Client: The target is a KTSC domain-containing protein from Pseudomonadota: MDRQSVVSSNLAEVGYDPNLETLEVQFKSGGIYQYFNVPAFMYERLMSADSLGRFFNTEIKGHYPEAKV

The starting antibody Fv, numbered sequentially along each chain, is: VH: EVQLQQSGAELVKPGASVKLSCTASGFTLTNYLIHWVKQRPEQGLEWIGRILSKLGLKKYDPKFQGKATITADTSSNSAYLQLSSLTSEDTAVYYCSRQNDLSSLAYWGQGTLVTVSA VL: DIQMTQSPSSLSASLGGKVTITCKASQDVGTYLAWYQHKPGKGPRLLIHYASNLAPGIPSRFSGSGSGRDYSFSISNLEPEDIATYYCLQETDIYTFGGGTKLEIK

Folding the sequences together gives this model.
């Protein structure tokens, strides 16, 4: 999945596929994970958050099915 | 300090168009979700739509599709609401707002009165 | 589109009293529900977000509760400055305001 670099202490890159409703995250630690059934408005919120890492940890992690890529 | 400053009141004729501005200070507007809200005294508050300009993403309430166009501009640090084919039902105060991280509209402009009169 | 049914449309109450306003969503909106105060000549003011969290700078006499489709908002120890119209807003994808509640204080 195409990803873009982000400014975050924990996240390196973020990508989103609106047709699959799938968020893909590359962490600065090196791991790549996909999150499923993520609505487009949640991606909008993540990308507009004051802290992308905090938003991710509170609103996405643990709230959607995930898989390591 | 986060602030949103809106353009001045507009008196316009039916059938015309108007473009309202919302200028940010204390933050880069195109990095945040910016919303527009319509207020008529007897109809209450109505959500028009939002923009996240850095991703080129917009969302409108279906009842405002074709009526409202939301844009933003990095060089002016401003968002805009254009209203087309004005009628008396478009007479209202229009607010811009910046969303916080909890999905809520935490920061508001002072509003712009649009009056549509023949 | 998610519809919000806000009740009552108007209230009259005494200083120092307590009022409760409700909103019902046509669909589950989870915690994406907020409460706003609106006074003439000013922009709306966020009071409660995430269904029950006080916004920064909001006194604890304001409170919110609920989840799913049924939400309540209360003001205790009513003060003259509380004269306003209050709105719920569901904040999922397409945002939808409730019809509003005009509060008068005797």
């Amino acid at each position: 999945m195409d990803r873009q670099s982000v400014v975050s202490s924990n996240l390196a890159e973020v990508g989103y596929d609106p047709n699959l409703e799938t968020l893909e995250v590359q962490f600065k630690s090196g791991g790549i994970y996909q999150y499923f059934n993520v609505p487009a408005f949640m991606y909008e919120r993540l990308m507009s958050a004051d802290s992308l890492g905090r938003f991710f940890n509170t609103e996405i992690k643990g709230h959607y099915p995930e898989a390591k890529v | 300090e986060v602030q949103l400053q809106q353009s001045g009141a507009e008196l316009v004729k039916p059938g015309a168009s108007v473009k309202l501005s919302c200028t940010a200070s204390g933050f880069t507007l195109t990095n945040y979700l910016i919303h527009w809200v319509k207020q008529r005294p007897e109809q209450g508050l109505e959500w028009i739509g939002r923009i996240l300009s850095k991703l080129g993403l917009k969302k409108y309430d279906p009842k405002f599709q074709g009526k409202a166009t939301i844009t933003a501009d990095t060089s002016s640090n401003s968002a805009y609401l254009q209203l087309s084919s004005l009628t008396s039902e478009d007479t209202a105060v229009y607010y811009c707002s910046r969303q916080n991280d909890l999905s809520s509209l935490a920061y508001w402009g002072q509003g712009t009165l649009v009056t549509v009169s023949a | 589109d998610i519809q919000m049914t806000q009740s009552p449309s108007s209230l009259s109450a005494s200083l120092g009293g307590k009022v409760t306003i409700t909103c019902k969503a046509s669909q589950d909106v989870g915690t994406y529900l907020a409460w706003y105060q609106h006074k003439p000549g000013k922009g709306p003011r966020l009071l409660i977000h995430y269904a029950s969290n006080l916004a920064p700078g909001i006194p604890s006499r304001f409170s919110g509760s609920g989840s799913g489709r049924d939400y309540s908002f209360s003001i205790s120890n009513l003060e003259p400055e509380d004269i306003a119209t209050y709105y719920c807003l569901q904040e999922t994808d397409i945002y939808t305001f409730g019809g509003g509640t005009k509060l008068e204080i005797k």

Consultant: All structures and binding effects here are computational predictions, with no experimental measurements behind them.

Client: The first variant has two heavy-chain edits, Y to Q at position 32 and D to E at position 101. How does it fare?

Consultant: It ranks far worse than the start. Heavy-chain Y32 in CDR-H1 and D101 in CDR-H3 both hydrogen-bond to the target's D50, and D101 also rests against A49. With both replaced, no reliable binding arrangement emerges, so neither edit can be blamed individually.

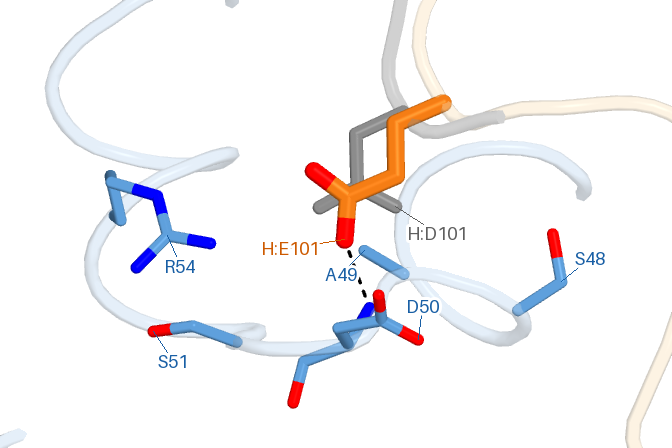
Heavy-chain D to E at position 101 near target A49, D50 and R54, with the old side chain gray, the new one orange and target residues blue. In every panel, a dashed line is a polar contact in that particular model; the text counts only contacts that most of the models share.

Client: What about D to I at heavy-chain position 101, alone?

Consultant: That is predicted to be tolerated, ranking about level with the start, which we keep. Isoleucine removes a negative charge beside the target's D50 but makes no lasting contact, while heavy-chain L102 gains packing against target F55 and E59. These gains may offset the lost hydrogen bond.

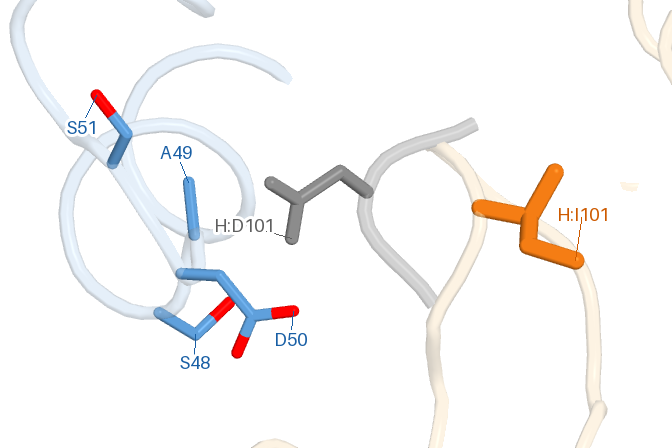
Heavy-chain D to I at position 101, with target S48 to S51.

Client: And L to F at heavy-chain position 52?

Consultant: The ranking is essentially unchanged, so the leucine stays. In CDR-H2 it lies against target E44 and S48, whereas the larger ring meets M47 and S48. Heavy-chain L33 loses R45, and K54 loses its bond to the M47 backbone. The ring seems merely to trade contacts.

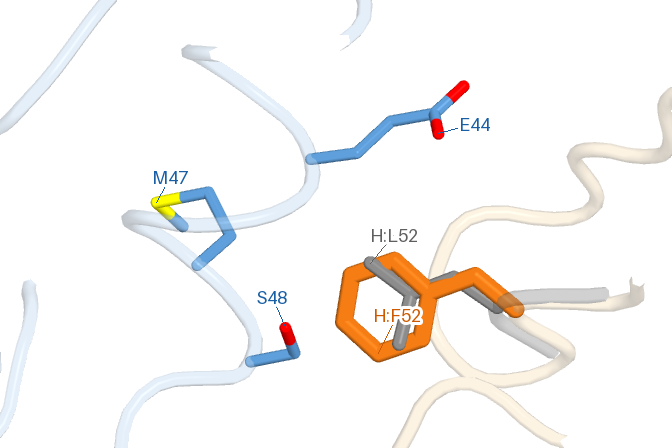
Heavy-chain L to F at position 52, with target E44, M47 and S48.

Client: Suppose the edit is D to S at heavy-chain position 101.

Consultant: This is a better predicted binder and becomes the best design so far. Serine hydrogen-bonds to the target's D50 without bringing a like charge, a combination neither aspartate nor isoleucine offers, which probably explains the gain. Heavy-chain L102 also reaches target E59, although heavy-chain R98 loses its salt bridge to D50 and S103 leaves R45.

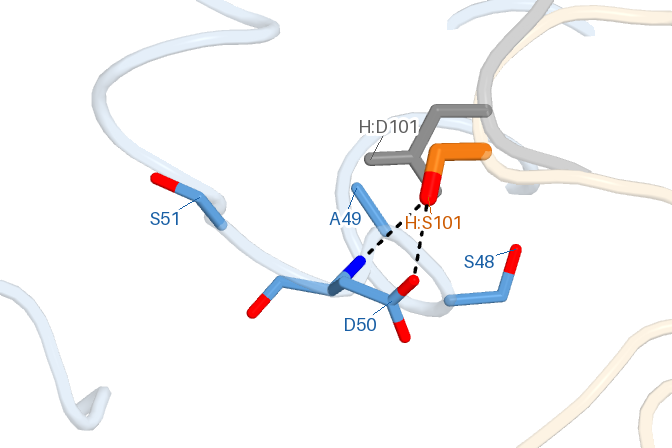
Heavy-chain D to S at position 101, with target S48 to S51.

Client: Building on that, what of L to F at heavy-chain position 57 with Y to W at light-chain position 50?

Consultant: The pair ranks worse. Heavy-chain F57 adds target Y43 to the leucine's contact with E44. In CDR-L2, light-chain W50 lies against target E59 without the tyrosine's hydrogen bond, and heavy-chain L102 loses E59. Light-chain Y32 picks up a bond to that glutamate, but the added bulk apparently doesn't pay. Either edit could be responsible.

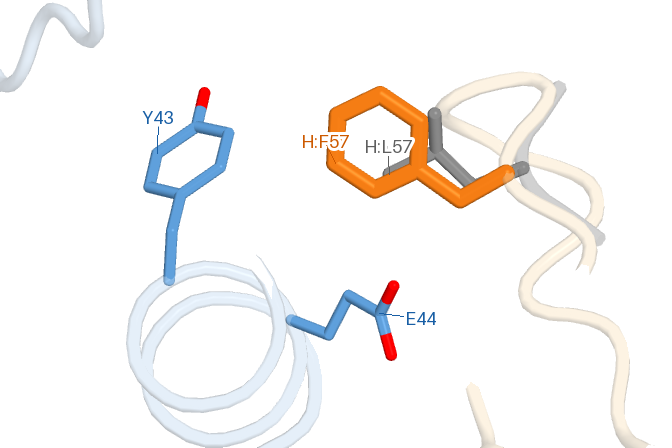
Heavy-chain L to F at position 57, with target Y43 and E44.

Client: How does N to Y at heavy-chain position 31 do?

Consultant: It is expected to be a weaker binder than the best design so far. Both side chains only graze the target's S48 from CDR-H1, so the contacts don't explain the drop.

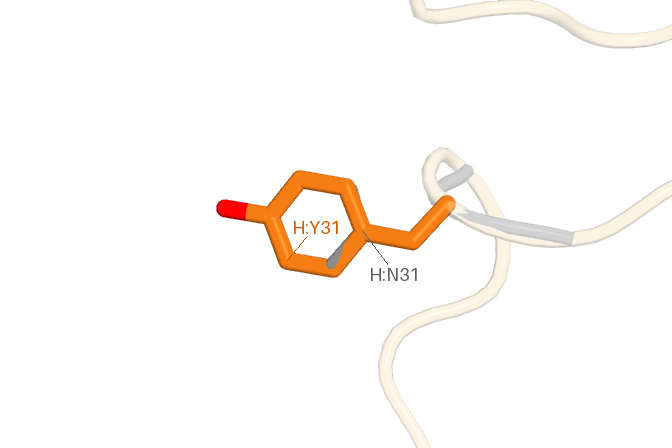
Heavy-chain N to Y at position 31, with no target residue close enough to draw.

Client: And L to H at heavy-chain position 33?

Consultant: The edit is predicted to be damaging. This CDR-H1 leucine nestles against E44, R45 and S48 on a target helix. Histidine gains a hydrogen bond to E44 but gives up S48, while heavy-chain L55 loses Y43 and S101 loses its D50 bond. A nonpolar fit seems to matter more here than an extra polar contact.

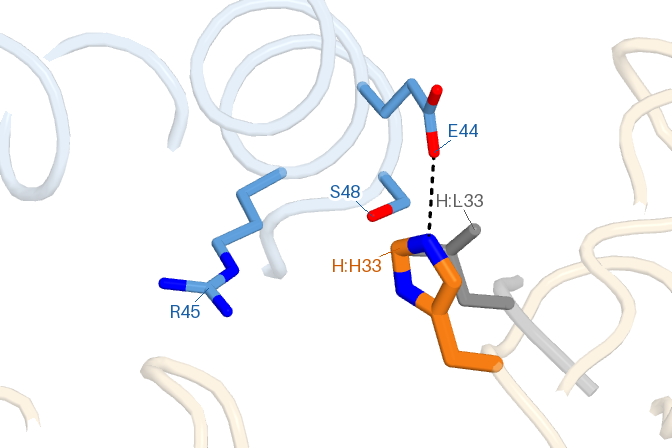
Heavy-chain L to H at position 33, with target E44, R45 and S48.

Client: What happens with Y to L at light-chain position 32?

Consultant: That gives a poorer predicted binder. The CDR-L1 tyrosine only brushes target M42, R45 and E59, and leucine brushes F41 and R45. Yet hydrogen bonds disappear between light-chain Y95 and target R45, and between heavy-chain S101 and target D50. The ring may help position the surrounding loops.

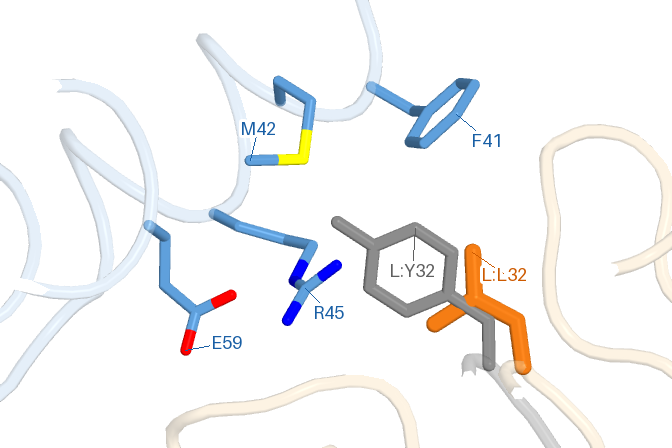
Light-chain Y to L at position 32, with target F41, M42, R45 and E59.

Client: Take two heavy-chain edits, Q to R at position 99 and S to D at position 101.

Consultant: Together they rank worse. The antibody shifts on the target: heavy-chain residue 99 goes from skimming R45 to skimming P18, residue 101 swaps its D50 bond for a faint contact with N19, and L102 leaves E59. Each new charge could be repelled at the original site, by R45 and D50 respectively, but this variant cannot separate them.

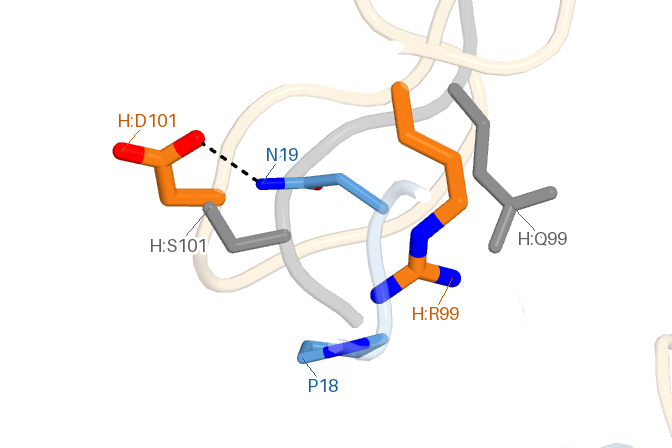
Heavy-chain Q to R at position 99 and S to D at position 101, with the old binder overlaid on the new pose near target P18 and N19.

Client: What about Y to V at position 32 with L to R at position 102, both heavy-chain?

Consultant: We expect a weaker binder. Valine cannot make the tyrosine's hydrogen bond to target D50, and heavy-chain S101 loses its own. Arginine might have paired with target E59, where the leucine packs, but it only grazes R45. Both edits remove contacts, so both may contribute.

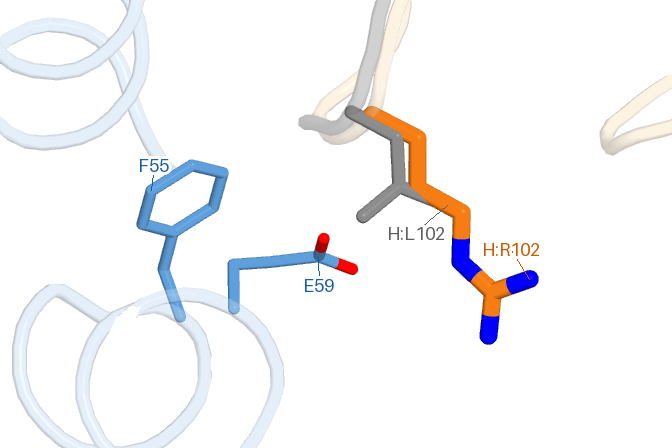
Heavy-chain L to R at position 102, with target F55 and E59.

Client: And L to F at heavy-chain position 57 with Y to N at light-chain position 32?

Consultant: This combination is predicted to be damaging. Heavy-chain F57 again spans target Y43 and E44. Light-chain N32 gains a hydrogen bond to target R45, but light-chain Y95 loses one, and heavy-chain L33 no longer packs there. That echoes the earlier loss of this tyrosine, though F57's share remains unknown.

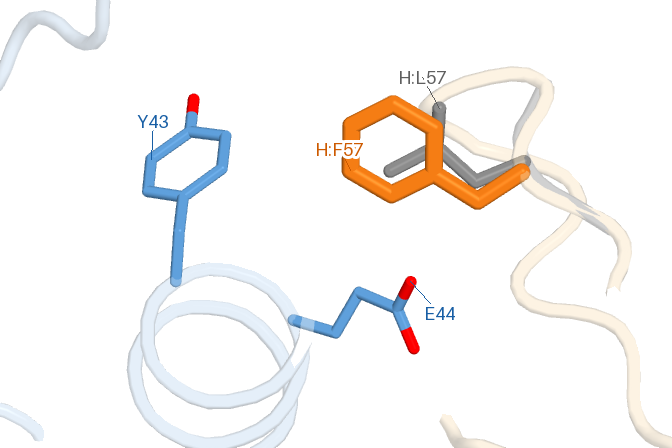
Heavy-chain L to F at position 57, with target Y43 and E44.

Client: How about I to M at heavy-chain position 34 with T to I at light-chain position 31?

Consultant: The variant ranks better, and both edits join heavy-chain S101 in the best design so far. Neither position, in CDR-H1 and CDR-L1 respectively, keeps contact with the target before or after. An effect on loop shape is possible, but the contacts offer no explanation, and neither edit earns sole credit.

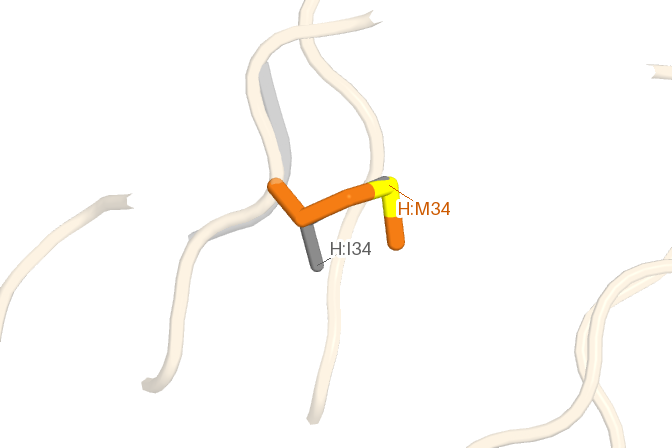
Heavy-chain I to M at position 34, with no target residue close enough to draw.

Client: From there, what does Q to I at heavy-chain position 99 do?

Consultant: It is predicted to be advantageous and is carried forward. The glutamine skims target R45, and the isoleucine skims S48. Around it, the heavy-chain L33 backbone gains a hydrogen bond to S48 and S103 regains R45. Heavy-chain L52 lets go of S48, and S101 loses a bond to the D50 backbone while staying bonded to that residue. The branched side chain may help indirectly, by settling CDR-H3 and its neighbors.

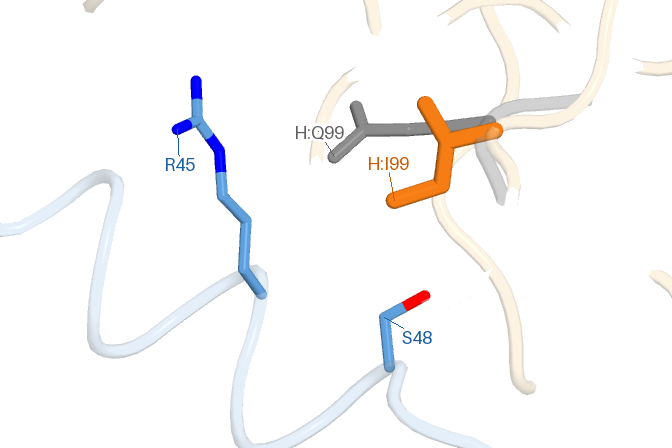
Heavy-chain Q to I at position 99, with target R45 and S48.

Client: And D to E at light-chain position 93?

Consultant: It ranks worse than the best design so far. The longer CDR-L3 side chain keeps its packing on target F41 and adds hydrogen bonds to the A40 and F41 backbone, while light-chain Y32 gains F41 and M42. However, heavy-chain S101 loses D50, and L102 loses F55 and E59. Gains at one edge seem to cost CDR-H3 its hold.

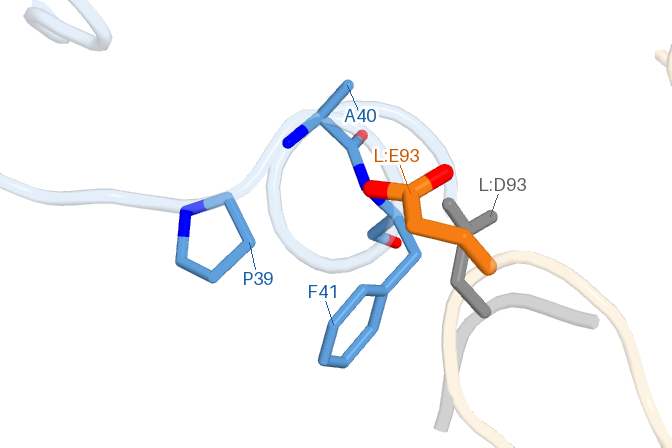
Light-chain D to E at position 93, with target P39, A40 and F41.

Client: What if the edit is L to N at heavy-chain position 33?

Consultant: The result is a far poorer predicted binder. Leucine packs against target E44, R45 and S48, with a backbone bond to S48; with asparagine, the complex has no dependable pose. As with histidine, a polar side chain appears unable to replace that packing.

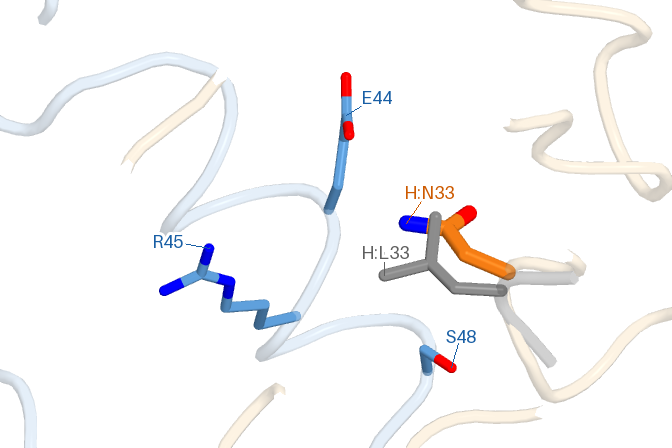
Heavy-chain L to N at position 33, overlaid on the earlier design's pose, with target E44, R45 and S48.

Client: And Y to D at heavy-chain position 32?

Consultant: That is expected to be a much weaker binder. The hydrogen bond to target D50 gives way to a glancing contact with S48. Heavy-chain L33 loses its bond to S48 and K54 loses M47, although R98 regains its D50 salt bridge. Like glutamine and valine, aspartate lacks the tyrosine's ring and reach, and its charge probably suits D50 poorly too.

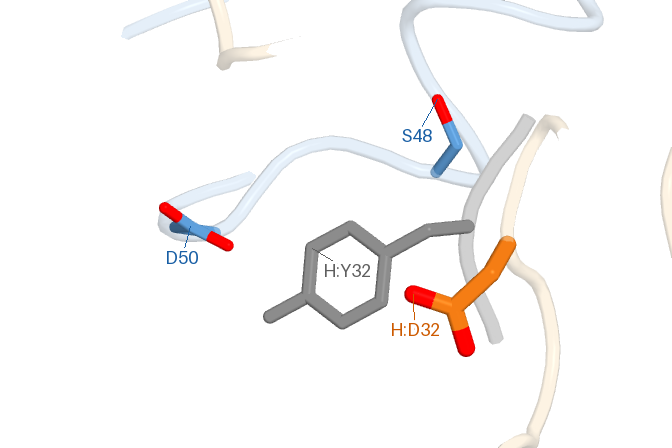
Heavy-chain Y to D at position 32, with target S48 and D50.

Client: What about S to D at heavy-chain position 101, by itself?

Consultant: It ranks worse. Aspartate recovers its packing on target A49 and D50 and its bond to the D50 backbone, and heavy-chain R98 bridges to D50. But two negative charges are neighbors again, heavy-chain L102 loses F55 and E59, and light-chain T92 loses F41. This supports the earlier preference for serine.

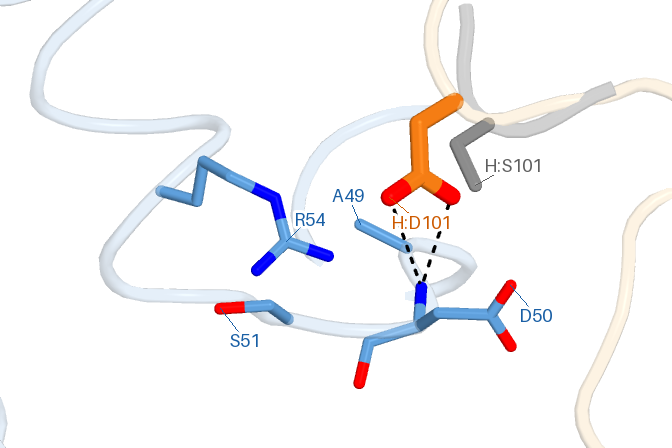
Heavy-chain S to D at position 101, with target A49, D50, S51 and R54.

Client: Which design is best overall?

Consultant: The one with heavy-chain I to M at position 34, Q to I at position 99 and D to S at position 101, plus light-chain T to I at position 31. It ranks far better than the start, with a confidently predicted interface.

Its sequence is: VH: EVQLQQSGAELVKPGASVKLSCTASGFTLTNYLMHWVKQRPEQGLEWIGRILSKLGLKKYDPKFQGKATITADTSSNSAYLQLSSLTSEDTAVYYCSRINSLSSLAYWGQGTLVTVSA VL: DIQMTQSPSSLSASLGGKVTITCKASQDVGIYLAWYQHKPGKGPRLLIHYASNLAPGIPSRFSGSGSGRDYSFSISNLEPEDIATYYCLQETDIYTFGGGTKLEIK

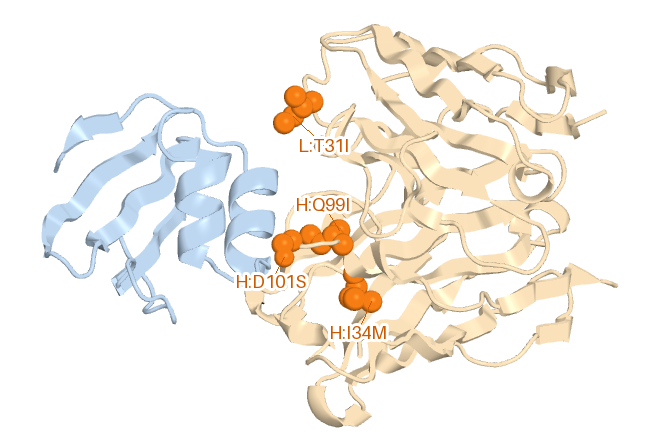
The final complex, with the target pale blue, the binder pale orange and side chains that differ from the start as orange spheres.

Client: So what does this target want from a binder?

Consultant: The predictions favor nonpolar packing along the target's helix from F41 to S48, supplied by heavy-chain L33 with L52, L55 and L57. Polar contacts surround it: heavy-chain R50 pairs with target E44, K54 bonds to the M47 backbone, and light-chain Y95 and the E91 and T92 backbones hold R45.

At the target's D50, they favor neutral hydrogen-bonding partners, tyrosine at heavy-chain position 32 and serine at 101. Heavy-chain L102 covers target F55 and E59, with light-chain Y50 bonding to E59. Heavy-chain I99 and light-chain Y32 are preferred despite little direct contact.

The predictions argue against acidic side chains near target D50, polar replacements for heavy-chain L33, and lengthening light-chain D93 beside target F41. Larger aromatic side chains bring no predicted benefit in the variants tried, and new contacts tend to disappoint when CDR-H3 loses its grip on D50, F55 or E59.